Editing a minibinder against a CarD-like/TRCF domain

The starting design was a 64-residue minibinder that sat with its fifth strand paired along a strand of its target, a CarD-like/TRCF RNAP-interacting domain-containing protein. The structures and the changes in binding described here all came from computation, and none was checked by measurement.

The target sequence: MFKPGDTIQHHQHGIGTIKSIRERRLGGPAPASYVEIYFPRSELTLSMLEGELPSVARSIISARQARKLLSELNHWQGEVKAQWKARANAHQAAIERGDPFEYAKVFKGLSRLEANGTLRAQDRAHLNQTQELLTEELAWSLGKTPEQARDLLARASAS

The starting binder: MKKKEEVKLSVYEGDKKRKYKAKLIDGLIHFNYKFKDKIYPFVFESKTLEAIIKGKHKILFVLE

Backbone model:
Amino acid sequence: MFKPGDTIQHHQHGIGTIKSIRERRLGGPAPASYVEIYFPRSELTLSMLEGELPSVARSIISARQARKLLSELNHWQGEVKAQWKARANAHQAAIERGDPFEYAKVFKGLSRLEANGTLRAQDRAHLNQTQELLTEELAWSLGKTPEQARDLLARASAS
Amino acid sequence: MKKKEEVKLSVYEGDKKRKYKAKLIDGLIHFNYKFKDKIYPFVFESKTLEAIIKGKHKILFVLE
């Protein structure tokens, strides 16, 4: 399914390029097929079992999906849970599930919470993480600069 | 006990080996690795993950 040269969206690290798929022995008793992926934004290389990749990564969304994401986000009101611990747990889970339609809502909700007050430390972390993931992927999917993608995201979140 | 679902993780940095506790959530191992004041979240399903930060700092995560 995946092959060298393919790009993927890692749930935590964003856009990565598959560099190789080959047998290796990494800490285990037998050789197995490992995928090596480079993530330019974080300058990180990961090697993991080939079969694990679908659990932590997905295909990059299309331009049509990116436009749909921005439209749906624009029409969503931006509500967040009032209790900070409950929202932090829900937001972390949304990011870990890797669905950008879910964590775009985390970004919008926390952006609006920030506009009305001071964010908690975990809120700030989730706001930054979702902004980085969304900006990078939207820029890629829409063929835009990171600055242009950031602006699109901000406009969809300001409504 | 099982509500926390913690696992023991060996982290190899060159010749150094250190042991940490990591969270097991829905069959995935979660661990936040700190390097030069930046936190790198790592998530993996099997016992082993290799990471290279900035092309130089190699880390091997092995589930005990």
């Amino acid at each position: 399914m995946f092959k060298p040269g393919d790009t993927i969206q890692h749930h935590q690290h964003g856009i990565g390029t598959i560099k190789s798929i080959r047998e290796r022995r990494l800490g285990g008793p037998a050789p197995a097929s490992y995928v090596e992926i480079y993530f330019p934004r974080s300058e990180l290389t990961l090697s993991m079992l080939e079969g694990e990749l679908p659990s932590v990564a997905r295909s990059i969304i299309s331009a049509r999906q990116a436009r749909k994401l921005l439209s749906e986000l624009n029409h969503w009101q931006g509500e967040v849970k009032a209790q900070w611990k409950a929202r932090a747990n829900a937001h972390q889970a949304a990011i870990e599930r890797g669905d950008p339609f879910e964590y775009a809502k985390v970004f919008k909700g926390l952006s609006r919470l920030e506009a009305n007050g001071t964010l908690r430390a975990q809120d700030r972390a989730h706001l930054n993480q979702t902004q980085e993931l969304l900006t990078e992927e939207l820029a890629w999917s829409l063929g835009k600069t990171p600055e242009q993608a950031r602006d699109l995201l901000a406009r969809a979140s300001a409504s | 006990m099982k509500k926390k679902e913690e696992v023991k993780l060996s982290v190899y940095e060159g010749d150094k080996k250190r042991k940490y506790k990591a969270k097991l959530i829905d069959g995935l191992i979660h661990f936040n690795y700190k390097f030069k004041d930046k936190i790198y979240p790592f998530v993996f399903e099997s016992k082993t993950l290799e990471a290279i930060i900035k092309g130089k700092h190699k880390i091997l995560f092995v589930l005990e």

Let's walk along that pairing. Binder E50, I52 and K54 made backbone hydrogen bonds to target S47, T45 and E43, respectively. Binder T48, E50 and L60 gathered around a target loop at L26, while binder F42 lay against target L44 and L46. Nearby, the binder loop carrying E45 and S46 met the target helix at E52 and S55.

Each mutant carried one edit to the binder and was compared with the parent sequence, meaning the best design up to that point.

We began with E50→R, whose predicted interface was worse than that of the parent sequence. The glutamate, on strand five, had formed a salt bridge with target R24. Arginine kept the backbone bond to target S47 and the contact with L26, but put a positive charge beside R24. Trading attraction for repulsion probably explained the loss.

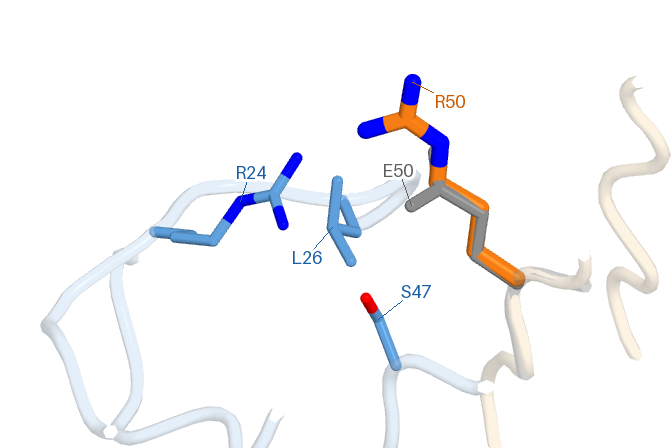
E50→R beside target R24, L26 and S47, with the old side chain gray, the new one orange and target residues blue, as in the other close-ups. Throughout, dashed lines are the polar contacts of just the one model drawn; some don't hold up in repeat predictions, and the text doesn't count them.

For E50→Q, predicted affinity stayed about level. Glutamine gave up the contact with target L26 but kept the backbone pairing, and it replaced the salt bridge to R24 with a hydrogen bond. A neutral polar partner for that arginine was apparently enough. The parent sequence kept its glutamate.

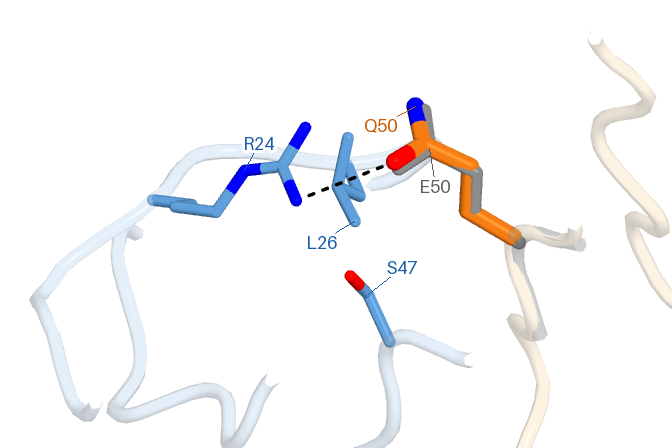
E50→Q with target R24, L26 and S47.

With G55→N, the modelled complex seemed about as tightly bound as before. This glycine, in the loop after strand five, had only grazed target E43. Asparagine also brushed target Y38 and T45 without making a firm contact, and binder S46 eased away from target E52. The edit was not kept.

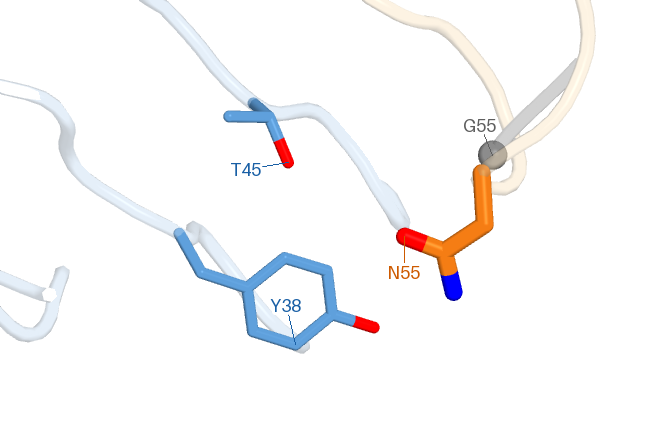
G55→N near target Y38 and T45.

Where F42→L was made, the binder's predicted affinity was roughly preserved. The phenylalanine on strand four had rested on target L44 and L46, whereas the smaller leucine only just reached H13 and L46. Binder Y40 now settled against target L44, which may have made up the difference. Phenylalanine stayed for the next mutant.

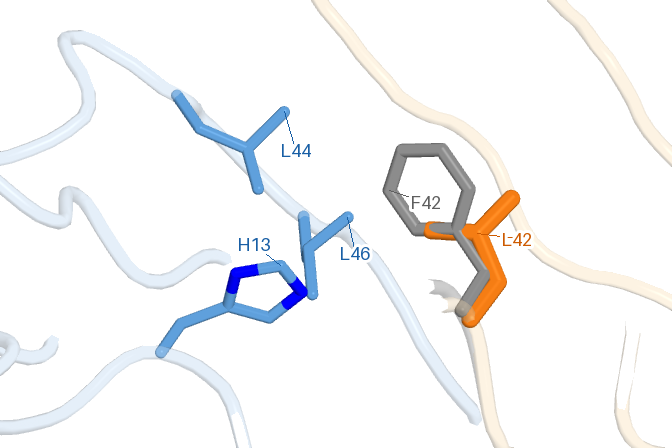
F42→L with target H13, L44 and L46.

The predicted interface for A51→W was far worse than the parent's. The alanine sat in the middle of the paired strand, lightly touching target L44, T45 and L46. With tryptophan, no reliable bound arrangement emerged, so we had no new contacts to inspect. Most likely there was too little room for so large a ring.

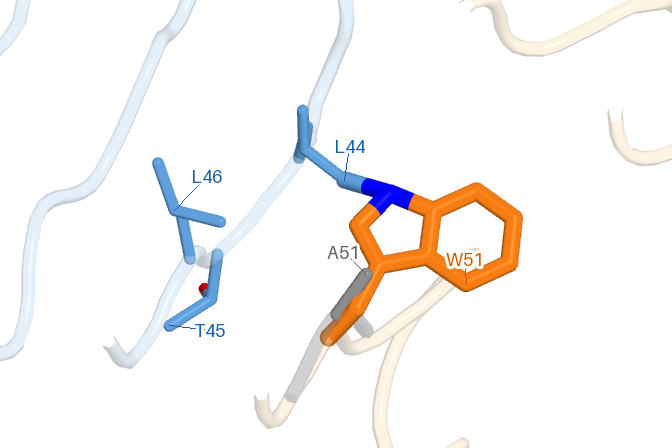
A51→W with target L44, T45 and L46.

For S46→K, predicted affinity went up, and this mutant became the parent sequence. The loop serine had leaned on target L49 and E52 and hydrogen-bonded to E52 through both backbone and side chain. Lysine kept only the backbone bond. Elsewhere, binder T48 gained a contact with target G27 and a hydrogen bond to Y34, binder V43 left target Q12, and binder E45 came close to the like charge of target E52.

You might expect a lysine near a glutamate to form a salt bridge, but none appeared. The gain may have come from a small resettling of the interface, though the contacts left its cause unclear.

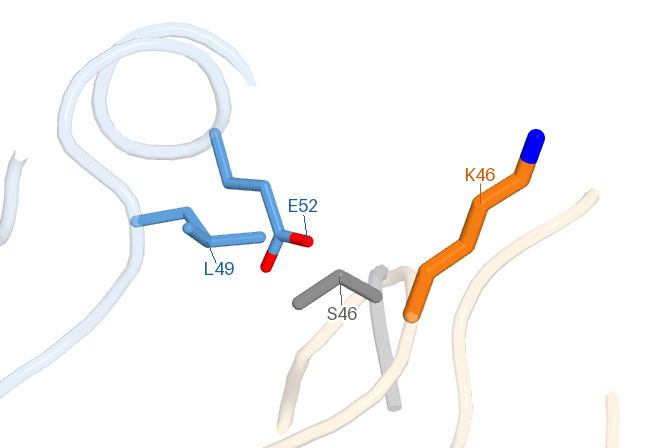
S46→K with target L49 and E52.

With F42→M, the modelled complex seemed more tightly bound, and the parent sequence now carried both K46 and M42. Where phenylalanine had covered target L44 and L46, methionine lay on L46 alone, and binder Y40 took over L44. Binder T48 lost its recent contacts with target G27 and Y34. Since Y40 had done the same in the leucine mutant without a gain, the advantage perhaps lay in a flexible, greasy side chain that still sat firmly on L46.

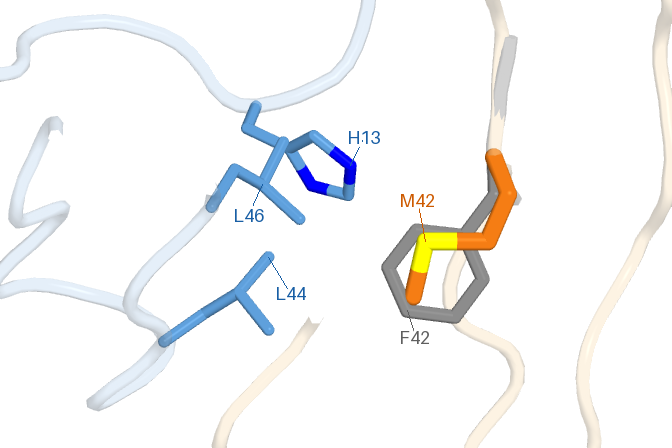
F42→M with target H13, L44 and L46.

Where T48→S was made, predicted affinity fell steeply. At the start of strand five, threonine had pressed against target L26 and hydrogen-bonded to its backbone. Serine did neither and only skimmed target S47 and M48. The binder shifted, costing K54 its salt bridge to target E43 and H30 its contact with target E96. Serine lacks just one methyl group, which suggests that the methyl helped seat the hydroxyl against the target loop.

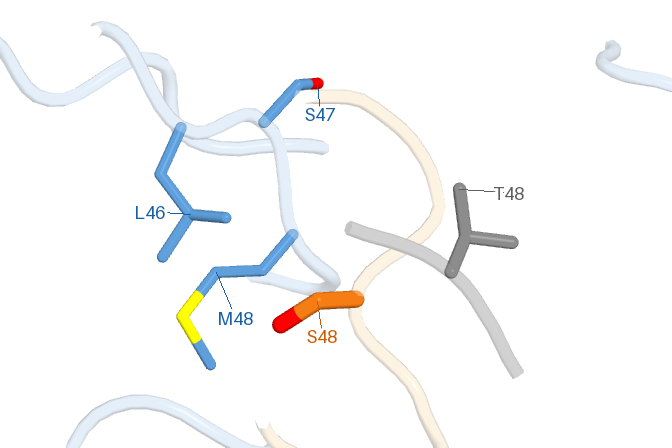
T48→S near target L46, S47 and M48, with the old binder laid onto the new pose.

The predicted interface for A51→H was much poorer than that of the parent sequence. In place of alanine's light touch on target L44, T45 and L46, histidine gave no trustworthy placement of the binder. Like tryptophan, it probably crowded the paired strands. So a residue that makes little contact can still be hard to replace.

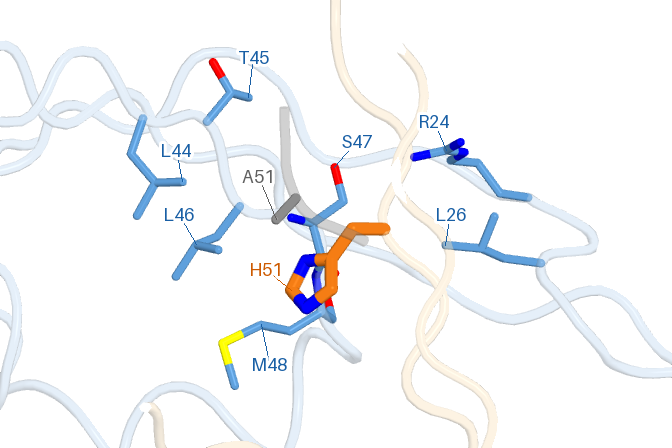
A51→H laid onto the parent's pose, among target R24, L26 and L44 through M48.

For K54→F, predicted affinity dropped sharply. This loop lysine had held target E43 by a backbone hydrogen bond, side-chain packing and a salt bridge. Phenylalanine made no consistent contact with the target. An aromatic ring offers a carboxylate no complementary charge, and losing that attraction may have unfastened this end of the pairing.

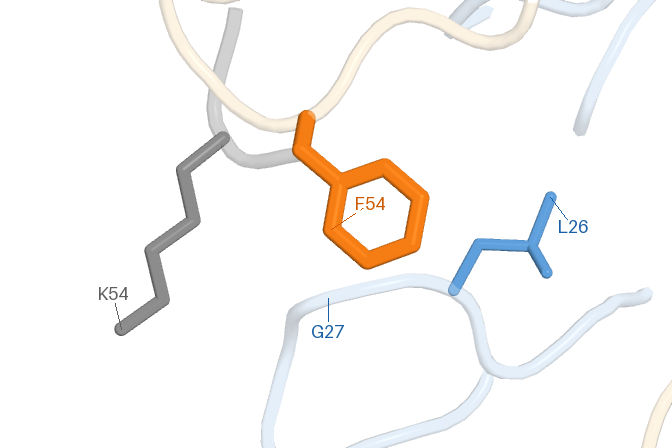
K54→F with target L26 and G27, the old binder laid onto the new pose.

With P41→V, the modelled complex seemed just about as tightly bound. Both residues, on strand four, rested against target Q12 and made a backbone hydrogen bond to H13. The proline ring evidently wasn't required for either contact, but valine brought no clear gain and was not carried forward.

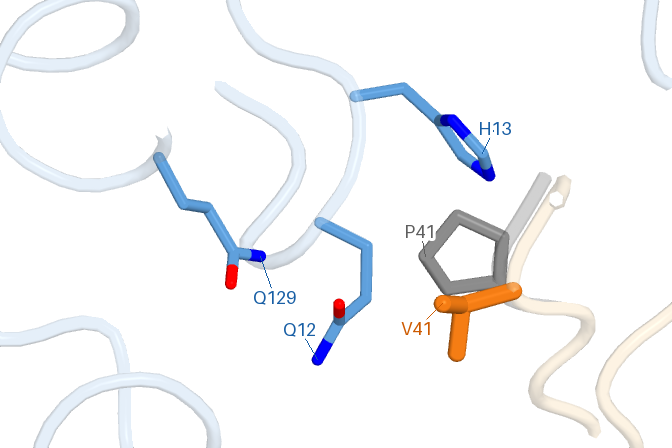
P41→V with target Q12, H13 and Q129.

Where I52→L was made, the binder's predicted affinity slipped a long way. Both side chains left the backbone bond to target T45 in place, so the local contacts did not explain the result. Farther along, binder K54 lost its salt bridge to target E43, while binder E45 moved off the like charge of target E52. Isoleucine branches next to the backbone, a shape that favors strands, and it may have kept this edge in position for pairing.

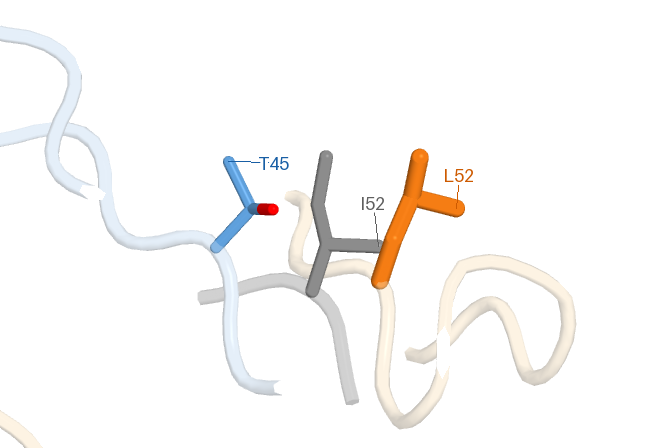
I52→L with target T45.

The predicted interface for L60→K was far worse than the parent's. The leucine had reached from strand six to pack against target L26. Lysine found no stable contact, and the binder took up a different pose. A charged group was presumably a poor partner for that hydrophobic side chain.

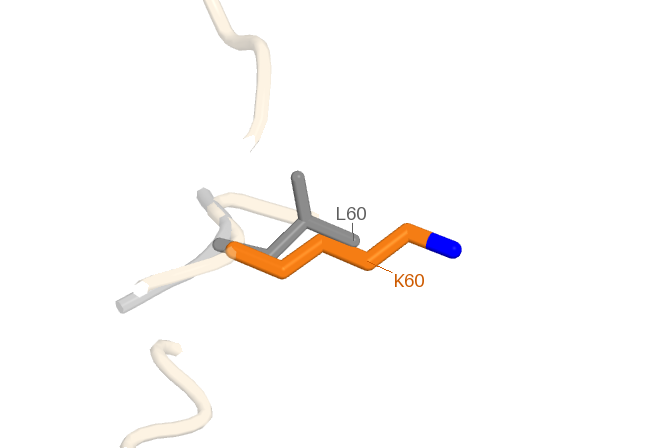
L60→K with the old binder laid onto the new pose and no target residue near enough to draw.

For K46→S, predicted affinity was essentially flat. Restoring serine kept the backbone bond to target E52 and brought back the side-chain hydrogen bond. Notice what that says about the earlier gain: with M42 present, lysine no longer had a clear advantage. The worth of an edit seemed to depend on the rest of the sequence. K46 remained in the parent.

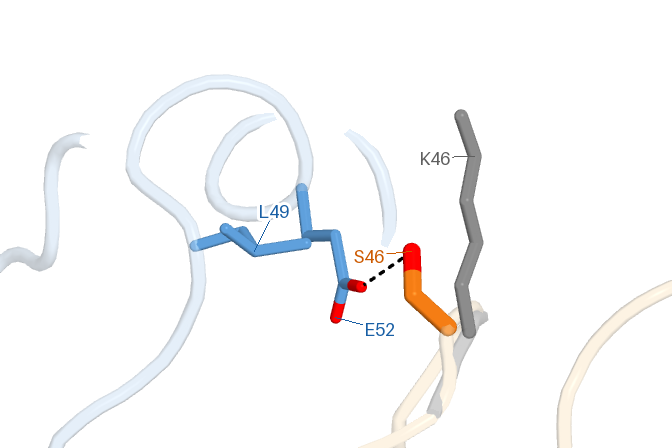
K46→S with target L49 and E52.

With Y40→N, the modelled complex seemed far more loosely bound. The tyrosine on strand four had covered target L44 since methionine arrived at position 42. With asparagine, the binder could not be placed with confidence. A short, polar side chain probably left that leucine uncovered.

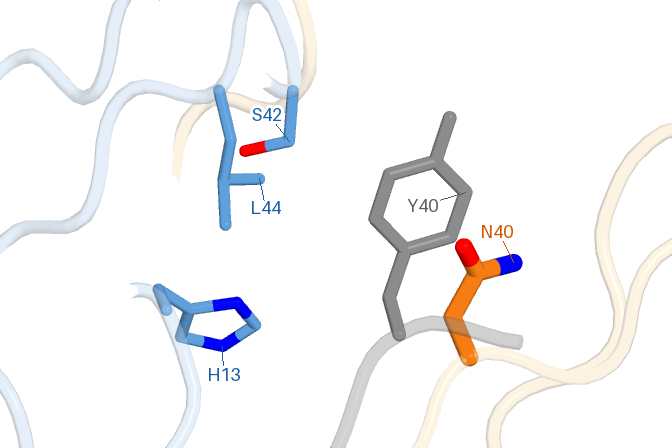
Y40→N laid onto the parent's pose, with target H13, S42 and L44.

Where H30→N was made, predicted affinity held roughly steady. The histidine on strand three had touched target E96, and asparagine kept no lasting contact. That outlying interaction apparently contributed little. The parent sequence was unchanged.

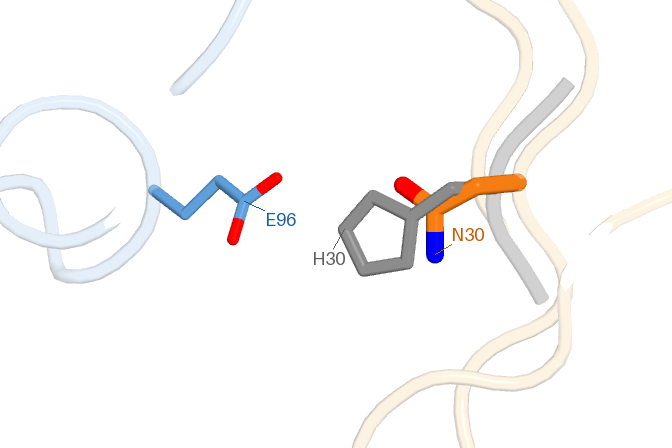
H30→N with target E96.

The predicted interface for E50→K was much worse than that of the parent sequence. Glutamate had bridged to target R24, touched L26 and paired with S47, whereas the lysine mutant yielded no dependable pose. As with arginine on the earlier parent, a positive charge facing R24 was the likely trouble.

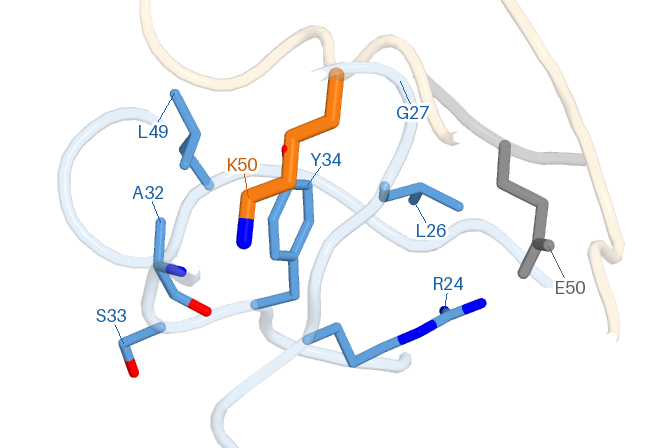
E50→K laid onto the parent's pose, with target residues including R24, L26 and Y34.

For E50→L, predicted affinity went down by a wide margin. Leucine might have suited target L26, but it could offer R24 neither glutamate's salt bridge nor glutamine's hydrogen bond, and no convincing complex resulted. Taken together, the edits here suggested that the position needed a hydrogen-bond acceptor.

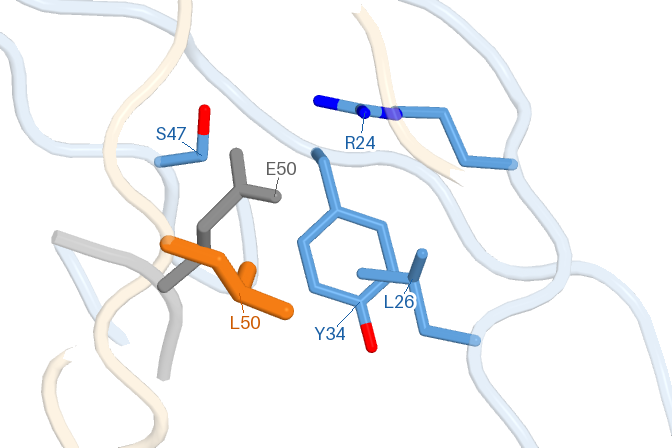
E50→L with target R24, L26, Y34 and S47.

With I52→A, the modelled complex seemed much more loosely bound. Isoleucine's backbone bond to target T45 disappeared, and alanine made no persistent contact. As the binder shifted, K46 lost its bond to target E52, T48 its packing on target L26, and K54 its salt bridge to target E43. Alanine, like leucine, lacks a branch next to the backbone, so this too could reflect a poorly supported strand.

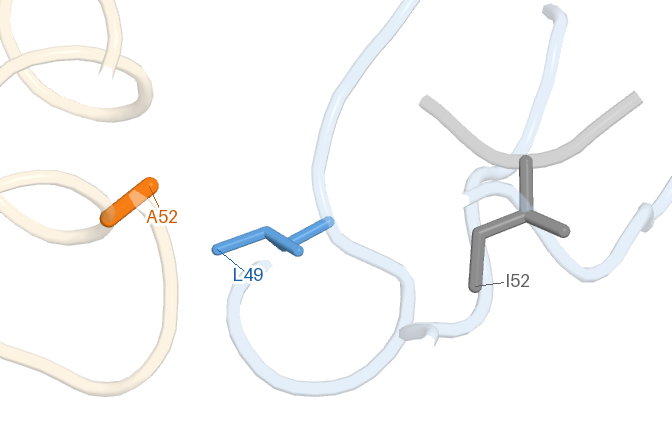
I52→A with target L49, the old binder laid onto the new pose.

The best design overall therefore carried F42→M and S46→K. It was predicted to bind far better than the starting design, with a confidently modelled interface.

Its sequence: MKKKEEVKLSVYEGDKKRKYKAKLIDGLIHFNYKFKDKIYPMVFEKKTLEAIIKGKHKILFVLE

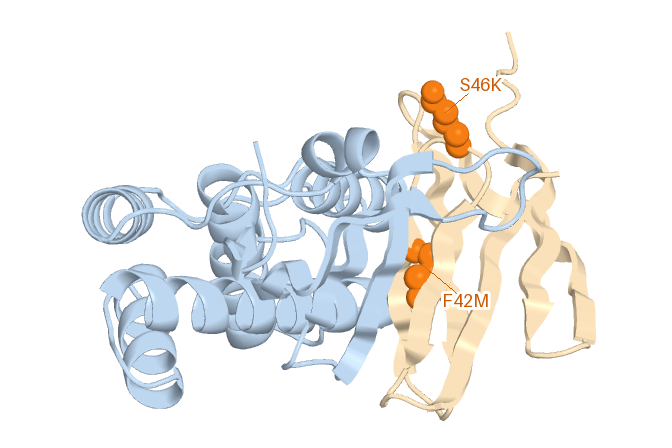
The whole final complex, with the target pale blue, the binder pale orange and the side chains at positions 42 and 46 as orange spheres.

So what did this target want? Above all, the predictions favored a well-supported binder strand paired with target E43, T45 and S47. That meant a small residue at binder position 51, isoleucine at 52 and a positive lysine at 54 facing target E43. Position 50 needed an acceptor for target R24, either glutamate or glutamine. Around target L26, the predictions favored threonine at binder position 48 and hydrophobic leucine at 60. Over target L44 and L46, they favored tyrosine at binder position 40 alongside methionine at 42.

Binder positions 30, 41 and 55 tolerated the substitutions tried, and 46 took lysine or serine once M42 was present. The changes to avoid, by these predictions, were a positive or purely hydrophobic side chain at 50, rings at 51 or 54, charge at 60 and a short polar residue at 40. Even the modest swaps of threonine to serine at 48 and isoleucine to leucine at 52 were strongly disfavored.